Changing a nanobody against an exoribonuclease phosphorolytic domain

Target, an exoribonuclease phosphorolytic domain-containing protein: MYNFPDYNITAAISLGIKHGDLLLDLNYAEDSTVDVDFNIVMNENMEFIEIQGTAEGDTFKKSQLVELLDLAEKGILDVINIQKKVLNL

Starting nanobody: QVQLVESGGGLVQPGGSLRLSCAASGSFRYGGAAGWYRQAPGEQRESVASMISSTLIEYADSVKGRFTISRDNAKNTVALQMNSLKPEDTAVYYCHARALPGNVLRSYWGQGTQVTVSS

The two are predicted to dock like this:
């Protein structure tokens, strides 16, 4: 069986931190008001492609980042599993 | 909403063991960090064990090597195995868990379960 070089399933998820609260799946209004805005991209092997975080008005701790990345992985895995089902993979 | 219920507390002799369990009920999309806190009379509540992620677990220095936190995602439970118990472990133990019922990660607390270590 051969490997298709262009067949690499990926997904992205938006998260944020607002007044210490962690938010998942930001909408436009939330995105414009969070203290820290994150965009996380992973492939189907749960390897990171992009970890982008921008602190606008408040910093964040390592423990917040670790919990955020754990939630991002769960969310991205669900999206990828849905994509696989739609593509019959 | 999300509710946490602790079980497994009780009276035990020094050197004994107890296993605390915390079951989460209600609707939530994902669970976040979970852990155990304790509060003795006249003291501030202190962190005992925290599972921040599957790969990051922290313990209070006073319980390292004696207490072990674990999680069963299929049952939505988090447990604390307490071995080699000492009188100074006597406290009300509270389950703490974070969960995502909507799009904001929230903290939840149980009512607490009493652990008494006495001869």
């Amino acid at each position: 069986m051969y490997n298709f070089p262009d067949y690499n399933i990926t997904a992205a998820i938006s998260l944020g931190i607002k007044h210490g609260d962690l938010l998942l799946d930001l909408n436009y209004a939330e995105d414009s008001t969070v203290d820290v805005d994150f965009n996380i991209v992973m492939n189907e092997n749960m390897e990171f492609i992009e970890i982008q975080g921008t602190a606008e008005g408040d910093t964040f701790k390592k423990s917040q980042l670790v919990e955020l990345l754990d939630l991002a992985e769960k969310g991205i895995l669900d999206v990828i599993n849905i994509q696989k089902k739609v593509l019959n993979l | 909403q999300v509710q946490l219920v602790e079980s497994g507390g009780g009276l035990v002799q020094p050197g004994g063991s107890l296993r605390l369990s915390c079951a989460a009920s209600g609707s939530f999309r994902y669970g976040g960090a979970a852990g155990w806190y304790r509060q003795a009379p006249g003291e501030q509540r202190e962190s005992v064990a925290s599972m921040i992620s599957s790969t990051l677990i922290e313990y209070a220095d006073s319980v390292k090597g004696r207490f072990t936190i674990s999680r069963d995602n299929a049952k939505n439970t988090v447990a604390l195995q307490m071995n080699s118990l000492k009188p100074e472990d006597t406290a009300v133990y509270y389950c703490h868990a974070r969960a995502l019922p909507g799009n904001v990660l929230r903290s939840y607390w149980g009512q607490g379960t009493q652990v008494t270590v006495s001869s």

The site on the target combined a strand and its flanking loops, Gly20 to Asp25, with nearby Glu30 and a helical face running from Lys62 to Asp78. The nanobody's CDR1 and CDR2 loops lay mainly against that face, while CDR3 also paired with the strand through backbone hydrogen bonds. Residues are numbered sequentially along each chain, not by an antibody scheme. All structures and outcomes here are model predictions, untested by experiment.

The first design put tyrosine in place of the binder's Arg29, which formed a salt bridge with target Asp25, and valine in place of Pro101, which had no lasting contact. Per the model, the pair probably impaired recognition of the target. Tyr29 rested against target Lys74, Val101 stayed clear, and the binder's Tyr30 lost much of its packing. These gains may not have offset the lost contacts here, though neither change was isolated.

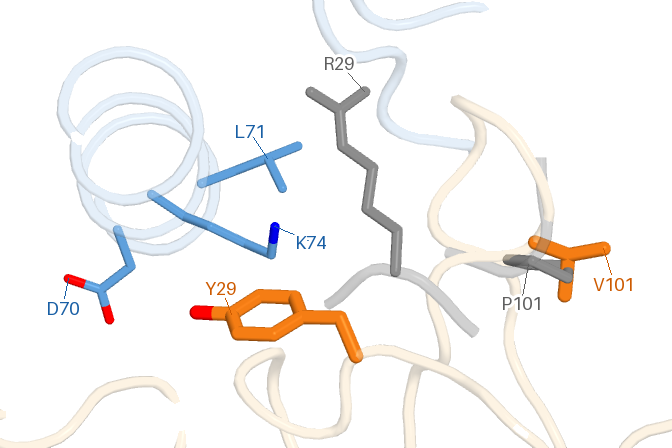
Tyrosine in place of Arg29 and valine in place of Pro101 near target Asp70, Leu71 and Lys74, with the old binder overlaid on the new pose, old side chains gray, new ones orange and target residues blue. Only one of the repeated predictions is pictured each time, with dashes for its possible hydrogen bonds; the text follows the consensus of the predictions, so the two can differ.

The next design had isoleucine in place of the binder's Leu56, tyrosine in place of Arg98 and phenylalanine in place of Leu100. The old residues touched target Val66, Glu67 and Leu24, respectively, Arg98 through a salt bridge. Here the changes sharply lowered predicted binding. No reliable complex emerged. Removing the charge facing Glu67 was one plausible cause.

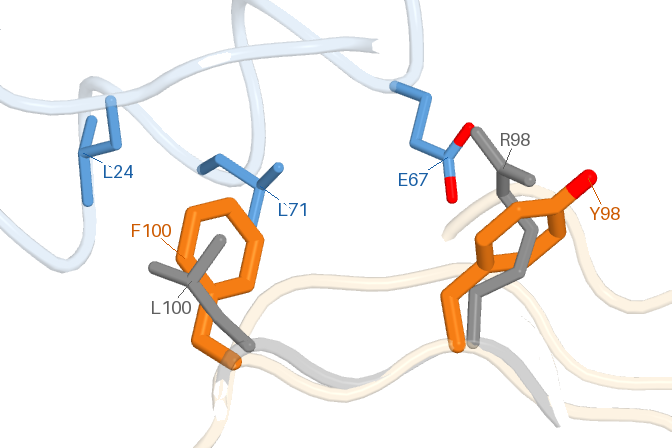
Tyrosine in place of Arg98 and phenylalanine in place of Leu100, overlaid on the earlier pose near target Leu24, Glu67 and Leu71.

Asparagine then went in place of the binder's Tyr30 and serine in place of Gly31. Tyr30 lay against target Leu24, Lys74, Gly75 and Asp78, hydrogen bonding to the last, and Gly31 made a backbone hydrogen bond to Lys74. In predicted binding, the result was far inferior to the starting nanobody. The model could not place it with confidence. Asparagine presumably could not cover the surface that the ring had.

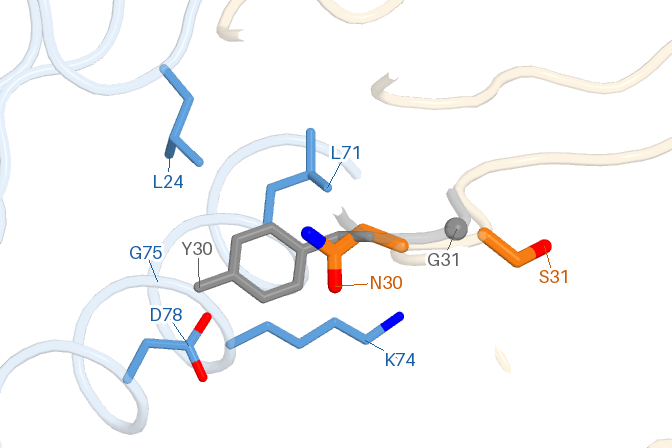
Asparagine in place of Tyr30 and serine in place of Gly31, with target Leu24, Leu71, Lys74, Gly75 and Asp78.

Another design combined tyrosine in place of the binder's Leu56, which packed against target Val66, with valine in place of the noncontacting Pro101. Predicted binding came out stronger, and this became the working design. Tyr56 kept Val66 and reached Lys62, while Val101 again stayed clear. An aromatic ring can lie along a lysine's hydrocarbon stem, which may have helped, although the valine could have contributed.

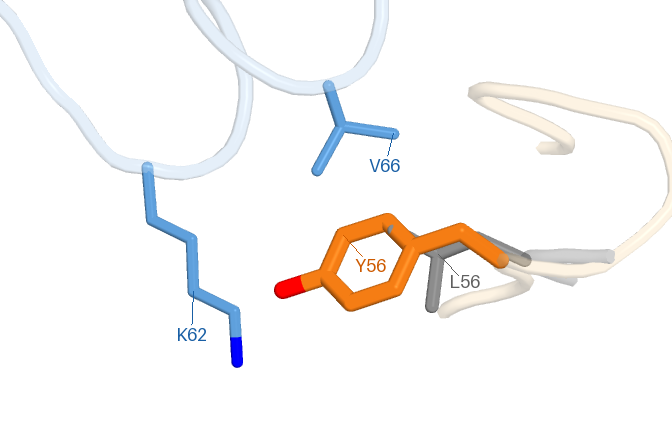
Tyrosine in place of Leu56, with target Lys62 and Val66.

On that background came tyrosine in place of Arg29, aspartate in place of Ser54 and leucine in place of Ala99. Of these binder residues, only Arg29 engaged the target, at Asp25. Per the model, the combination probably weakened recognition severely. None of the new side chains held a contact, and the binder's Tyr56 slipped off target Lys62. Aspartate may have been unwelcome near a helix bearing Glu67 and Asp70, but it was never tried alone.

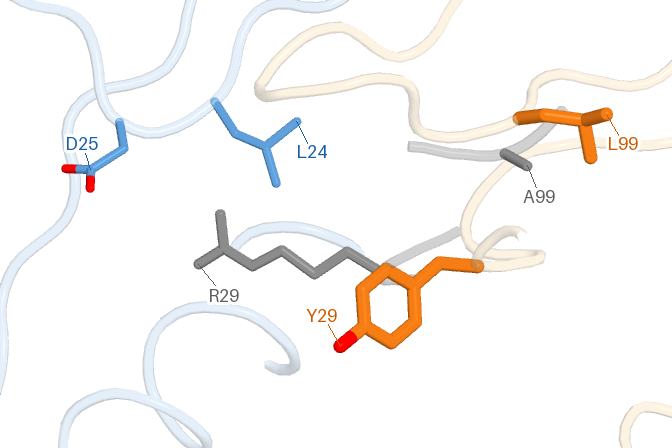
Tyrosine in place of Arg29 and leucine in place of Ala99, with target Leu24 and Asp25.

Tyrosine in place of Arg29 was next joined by leucine in place of Gly31 and methionine in place of Ala34. In the binder, Arg29 paired with target Asp25, Gly31 bonded to Lys74, and Ala34 had no steady partner. Here the changes raised predicted binding, and all three entered the working design. Tyr29 only grazed Lys74 and the other two made no lasting contact, while the binder's Tyr30 lost several contacts. However, its Arg98 gained a salt bridge with target Asp21 and a hydrogen bond to the Gly20 backbone, and its Leu100 settled against target Leu71. The benefit seemed indirect, perhaps a reseating of the loops, and the Asp25 salt bridge proved dispensable.

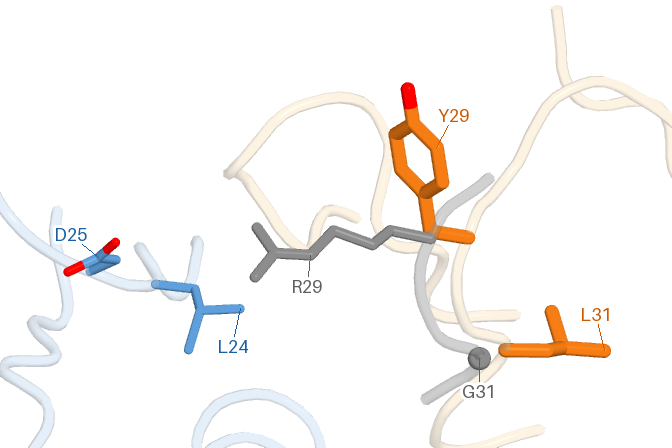
Tyrosine in place of Arg29 and leucine in place of Gly31, with target Leu24 and Asp25.

The following design had phenylalanine in place of the binder's Tyr29, valine in place of Ile52 and glutamine in place of Ser53. Tyr29 brushed target Lys74, Ile52 packed against Ser63, Val66 and Glu67, and Ser53 skimmed Val66 and Asp70. In terms of binding, these changes presumably left it well below the working design. Phe29 made no steady contact, Val52 traded Ser63 for Asp70, and Gln53 hydrogen bonded to Asp70. Meanwhile CDR3 lost its Asp21 salt bridge from Arg98 and its packing on target Leu71, which probably outweighed the new bond.

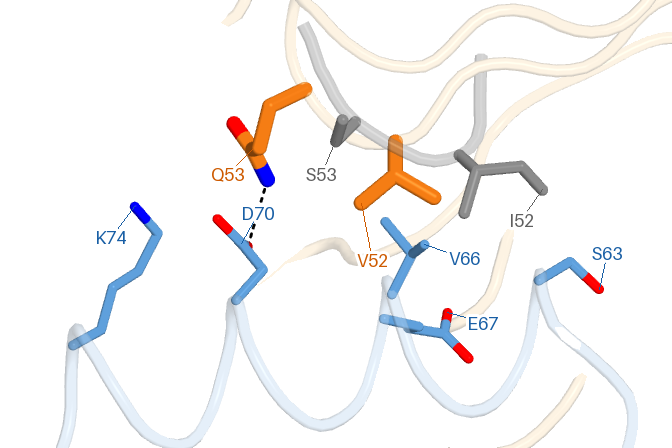
Valine in place of Ile52 and glutamine in place of Ser53, with target Ser63, Val66, Glu67, Asp70 and Lys74.

Next came lysine in place of the binder's Arg98 and histidine in place of Asn103. Arg98 linked target Gly20, Asp21 and Glu67, and Asn103 hydrogen bonded to Glu30 and the Leu24 backbone. With these changes, predicted binding came out much weaker. Lys98 held only Glu67. His103 kept the backbone pairing with Leu24 and touched Leu23, but lost the other hydrogen bonds. Charge alone seemed insufficient, since arginine's broad, forked tip can serve more partners than lysine's amine, though the histidine may have shared the blame.

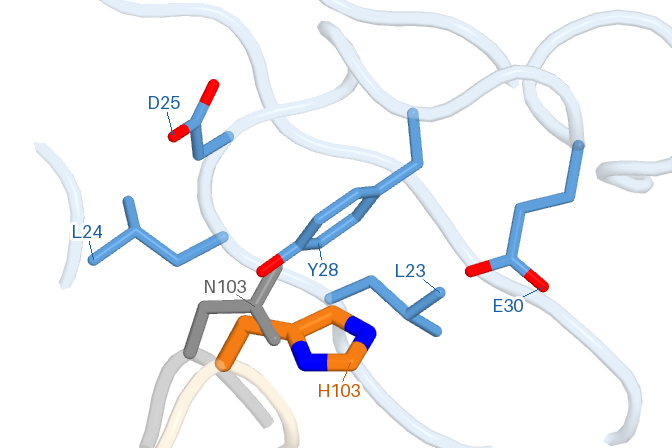
Histidine in place of Asn103, with target Leu23, Leu24, Asp25, Tyr28 and Glu30.

Another design put glutamate in place of the binder's Tyr56, alanine in place of Leu100 and glycine in place of Arg106. Tyr56 covered target Lys62, Ser63 and Val66, Leu100 lay against Leu71, and Arg106 formed a salt bridge with Asp21. Per the model, this probably impaired recognition greatly. Glu56 and Gly106 held no contacts, Ala100 scarcely reached Leu71, and the binder's Arg98 let go of Gly20 and Asp21. Each change stripped away contact, so the cost was likely shared.

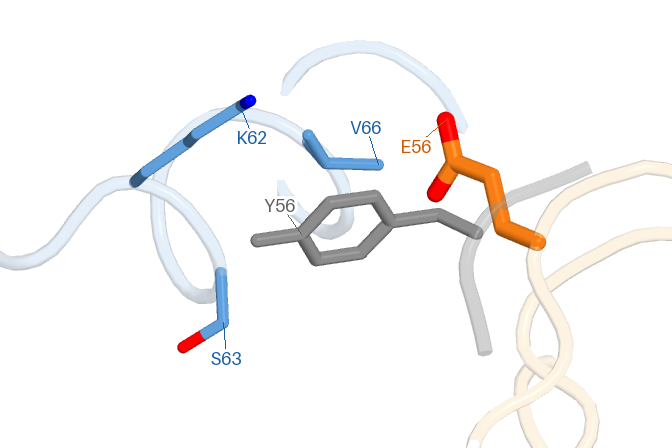
Glutamate in place of Tyr56, with target Lys62, Ser63 and Val66.

Leucine in place of the binder's Ala99, which had no steady target contact, was then tried alone. Here the change raised predicted binding, and it was carried into the working design. Leu99 made no lasting contact either, so the interface did not explain the gain. The larger side chain may have steadied CDR3 from within. Its earlier appearance alongside Asp54 showed how a combination can hide a change that is useful in another setting.

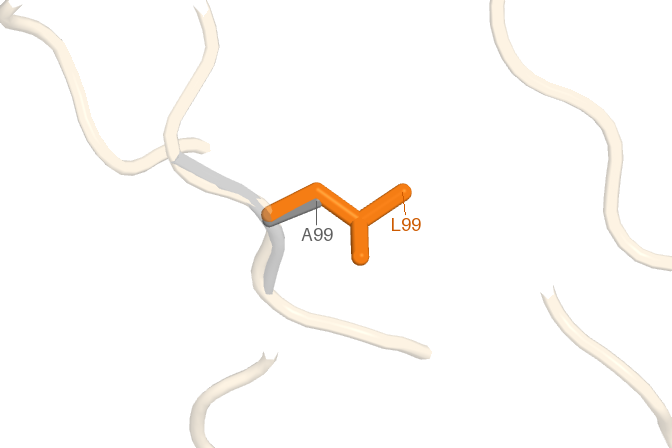
Leucine in place of Ala99, with no target residue near enough to be drawn.

Leucine then went in place of both Tyr56 and Arg98 of the binder, the first lying on target Lys62, Ser63 and Val66, the second linking Gly20, Asp21 and Glu67. In expected binding, this design was far inferior to the working design. It had no trustworthy placement on the target. Leu56 had been tolerated in the starting nanobody, so suspicion fell mainly on a hydrocarbon side chain facing acidic residues at position 98.

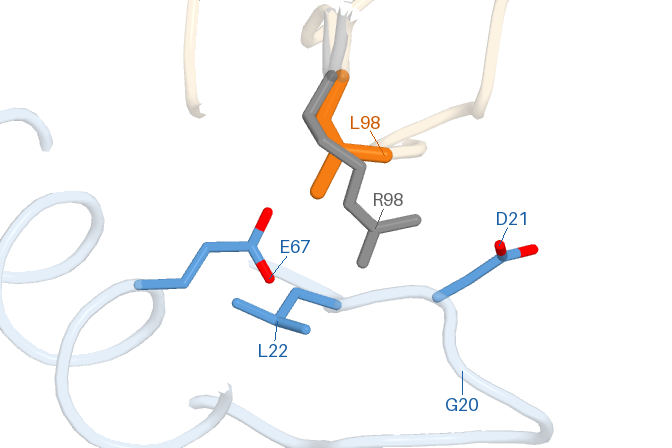
Leucine in place of Arg98, overlaid on the earlier pose with target Gly20, Asp21, Leu22 and Glu67.

A single change followed, valine in place of the binder's Leu100, which packed against target Leu71. With it, predicted binding came out weaker. Val100 still touched Leu71, and the binder's Tyr29 gained contacts with target Lys74 and Asp78, but Arg98 lost its salt bridge to Asp21. The shorter side chain may have shifted CDR3 enough to break that pairing.

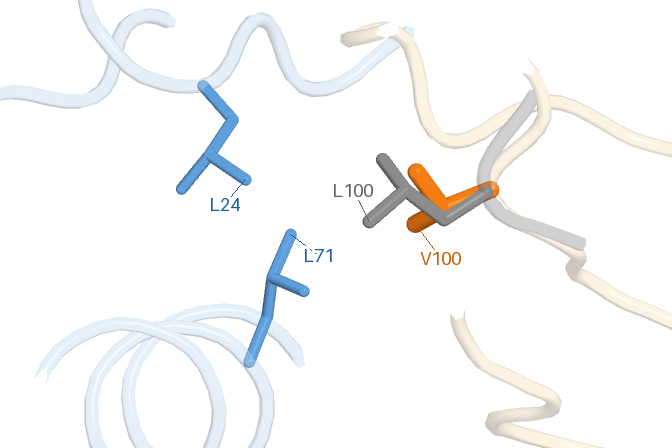
Valine in place of Leu100, with target Leu24 and Leu71.

The next design had leucine in place of the binder's Ile52, which sat against target Ser63, Val66 and Glu67, and alanine in place of Arg98, the partner of Gly20, Asp21 and Glu67. Per the model, recognition probably suffered badly. The complex was too uncertain to assign contacts. Alanine offered neither charge nor reach, which may have masked any effect of the subtler change at position 52.

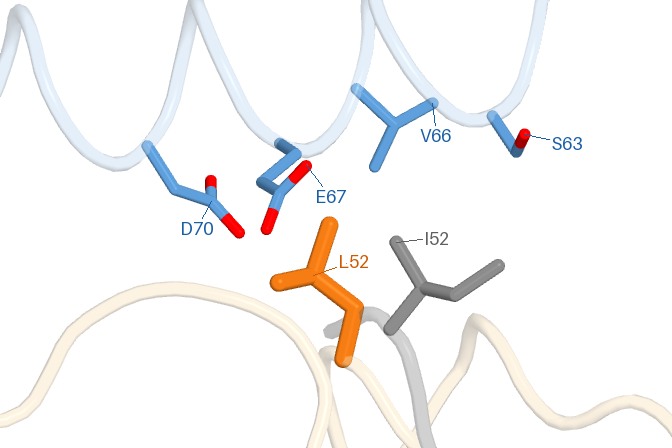
Leucine in place of Ile52, overlaid on the earlier pose with target Ser63, Val66, Glu67 and Asp70.

Methionine in place of the binder's Arg98 was paired with isoleucine in place of Leu100, altering the residues that met the target's acidic pair and Leu71. Here predicted binding fell steeply. Again no dependable pose appeared. Methionine is long and flexible like arginine but cannot form salt bridges, and isoleucine branches near the backbone, as valine does, so both may have hurt.

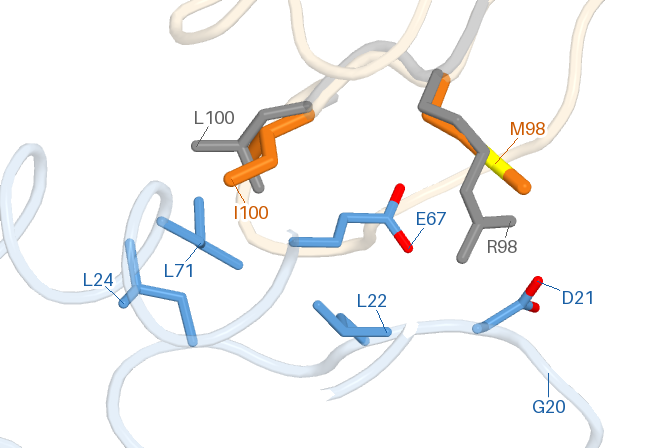
Methionine in place of Arg98 and isoleucine in place of Leu100, overlaid on the earlier pose with target Gly20, Asp21, Leu22, Leu24, Glu67 and Leu71.

Phenylalanine then went in place of both the binder's Arg98, which bridged target Asp21 and Glu67, and its Asn103, which bonded to Leu24 and Glu30. In terms of binding, this presumably put the design far behind the working design. The model found no convincing arrangement. Nonpolar rings could probably replace neither side chain's hydrogen bonds.

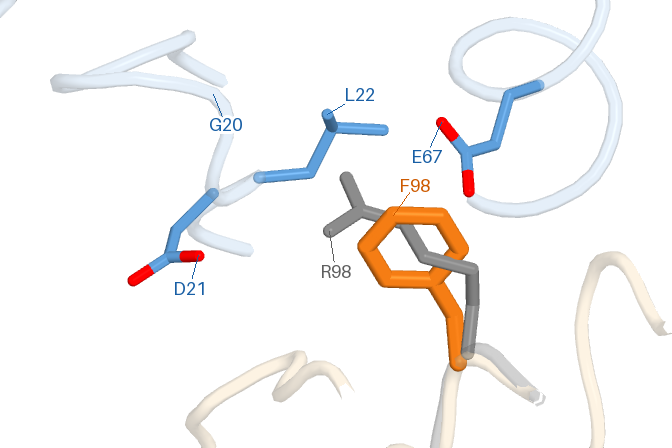
Phenylalanine in place of Arg98, overlaid on the earlier pose with target Gly20, Asp21, Leu22 and Glu67.

Leucine in place of the binder's Tyr29, which only brushed target Lys74, was tried by itself. With this change, predicted binding came out about equal, and the working design kept tyrosine. Leu29 touched Lys74 just as lightly, suggesting that this position contributed little directly.

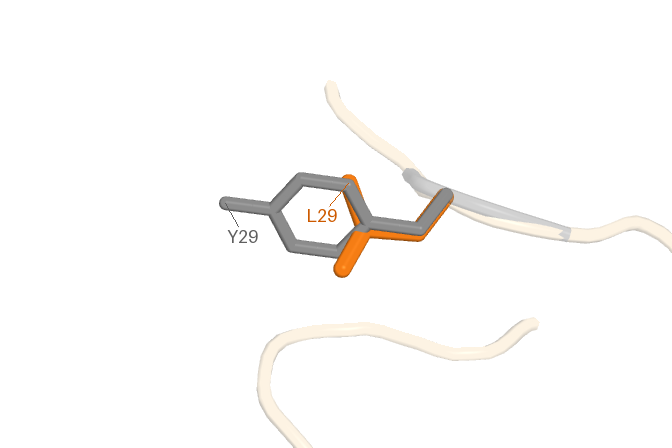
Leucine in place of Tyr29, with no target residue near enough to be drawn.

Another design put asparagine in place of the binder's Tyr30, which packed against target Leu71 and Lys74, and tryptophan in place of Tyr56, which covered Lys62, Ser63 and Val66. Per the model, the pair probably did serious harm to recognition. Asn30 hardly reached Leu71, while Trp56 kept Lys62 and Val66. The binder's Arg98 lost target Asp21, and its Leu100 left Leu71. Both designs containing Asn30 fared poorly, making the missing ring the likelier cause, though it was never isolated.

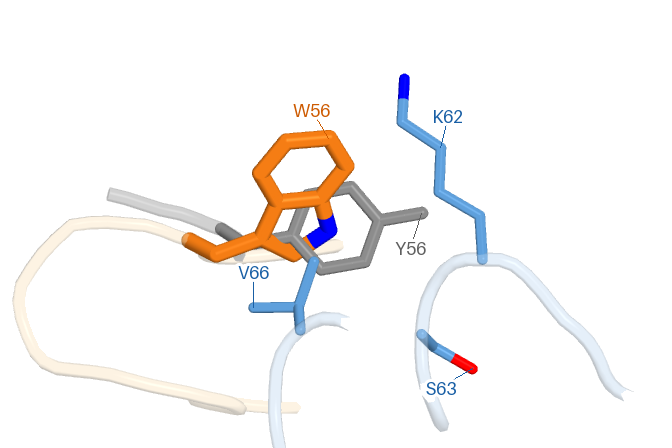
Tryptophan in place of Tyr56, with target Lys62, Ser63 and Val66.

The best design overall was the working design that gained Leu99, also carrying Tyr29, Leu31, Met34, Tyr56 and Val101. It was predicted to bind far better than the starting nanobody, with a confidently modelled interface.

Final nanobody: QVQLVESGGGLVQPGGSLRLSCAASGSFYYLGAMGWYRQAPGEQRESVASMISSTYIEYADSVKGRFTISRDNAKNTVALQMNSLKPEDTAVYYCHARLLVGNVLRSYWGQGTQVTVSS

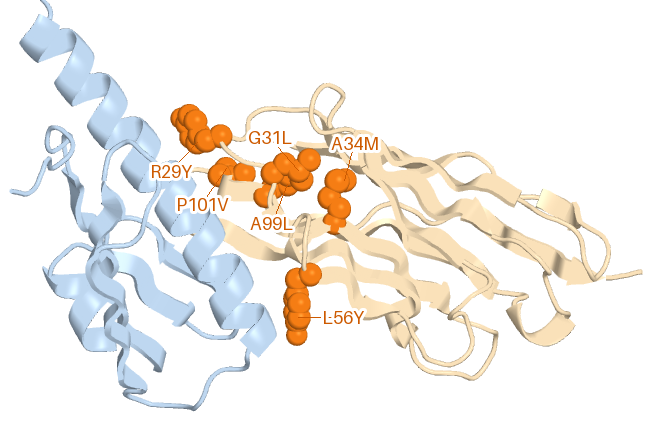
The final complex, with the target pale blue, the binder pale orange and the side chains that differ from the start as orange spheres.

The predictions favor a binder that meets this target's acidic residues with arginine. The binder's Arg98 spanned target Asp21 and Glu67, and its Arg106 also paired with Asp21. Every design replacing Arg98 fared far worse, even with lysine, although each carried other changes. Along the target strand, the predictions favor keeping the binder's Asn103 and Leu105, whose backbones paired with Leu24 and Leu22, with the asparagine also bonding to target Glu30 and Val104 resting on Asp21.

On the helix, they favor substantial hydrophobic or aromatic side chains: the binder's Tyr30, Leu100 and Leu105 around target Leu71, and its Ile52 and Tyr56 around Val66. Leucine at binder position 99 helped without a steady contact, and position 29 accepted tyrosine or leucine. The predictions argue against shrinking positions 30 or 100, placing acidic residues at 54 or 56, or gaining peripheral contacts at the expense of CDR3's hold on target Asp21 and Leu71.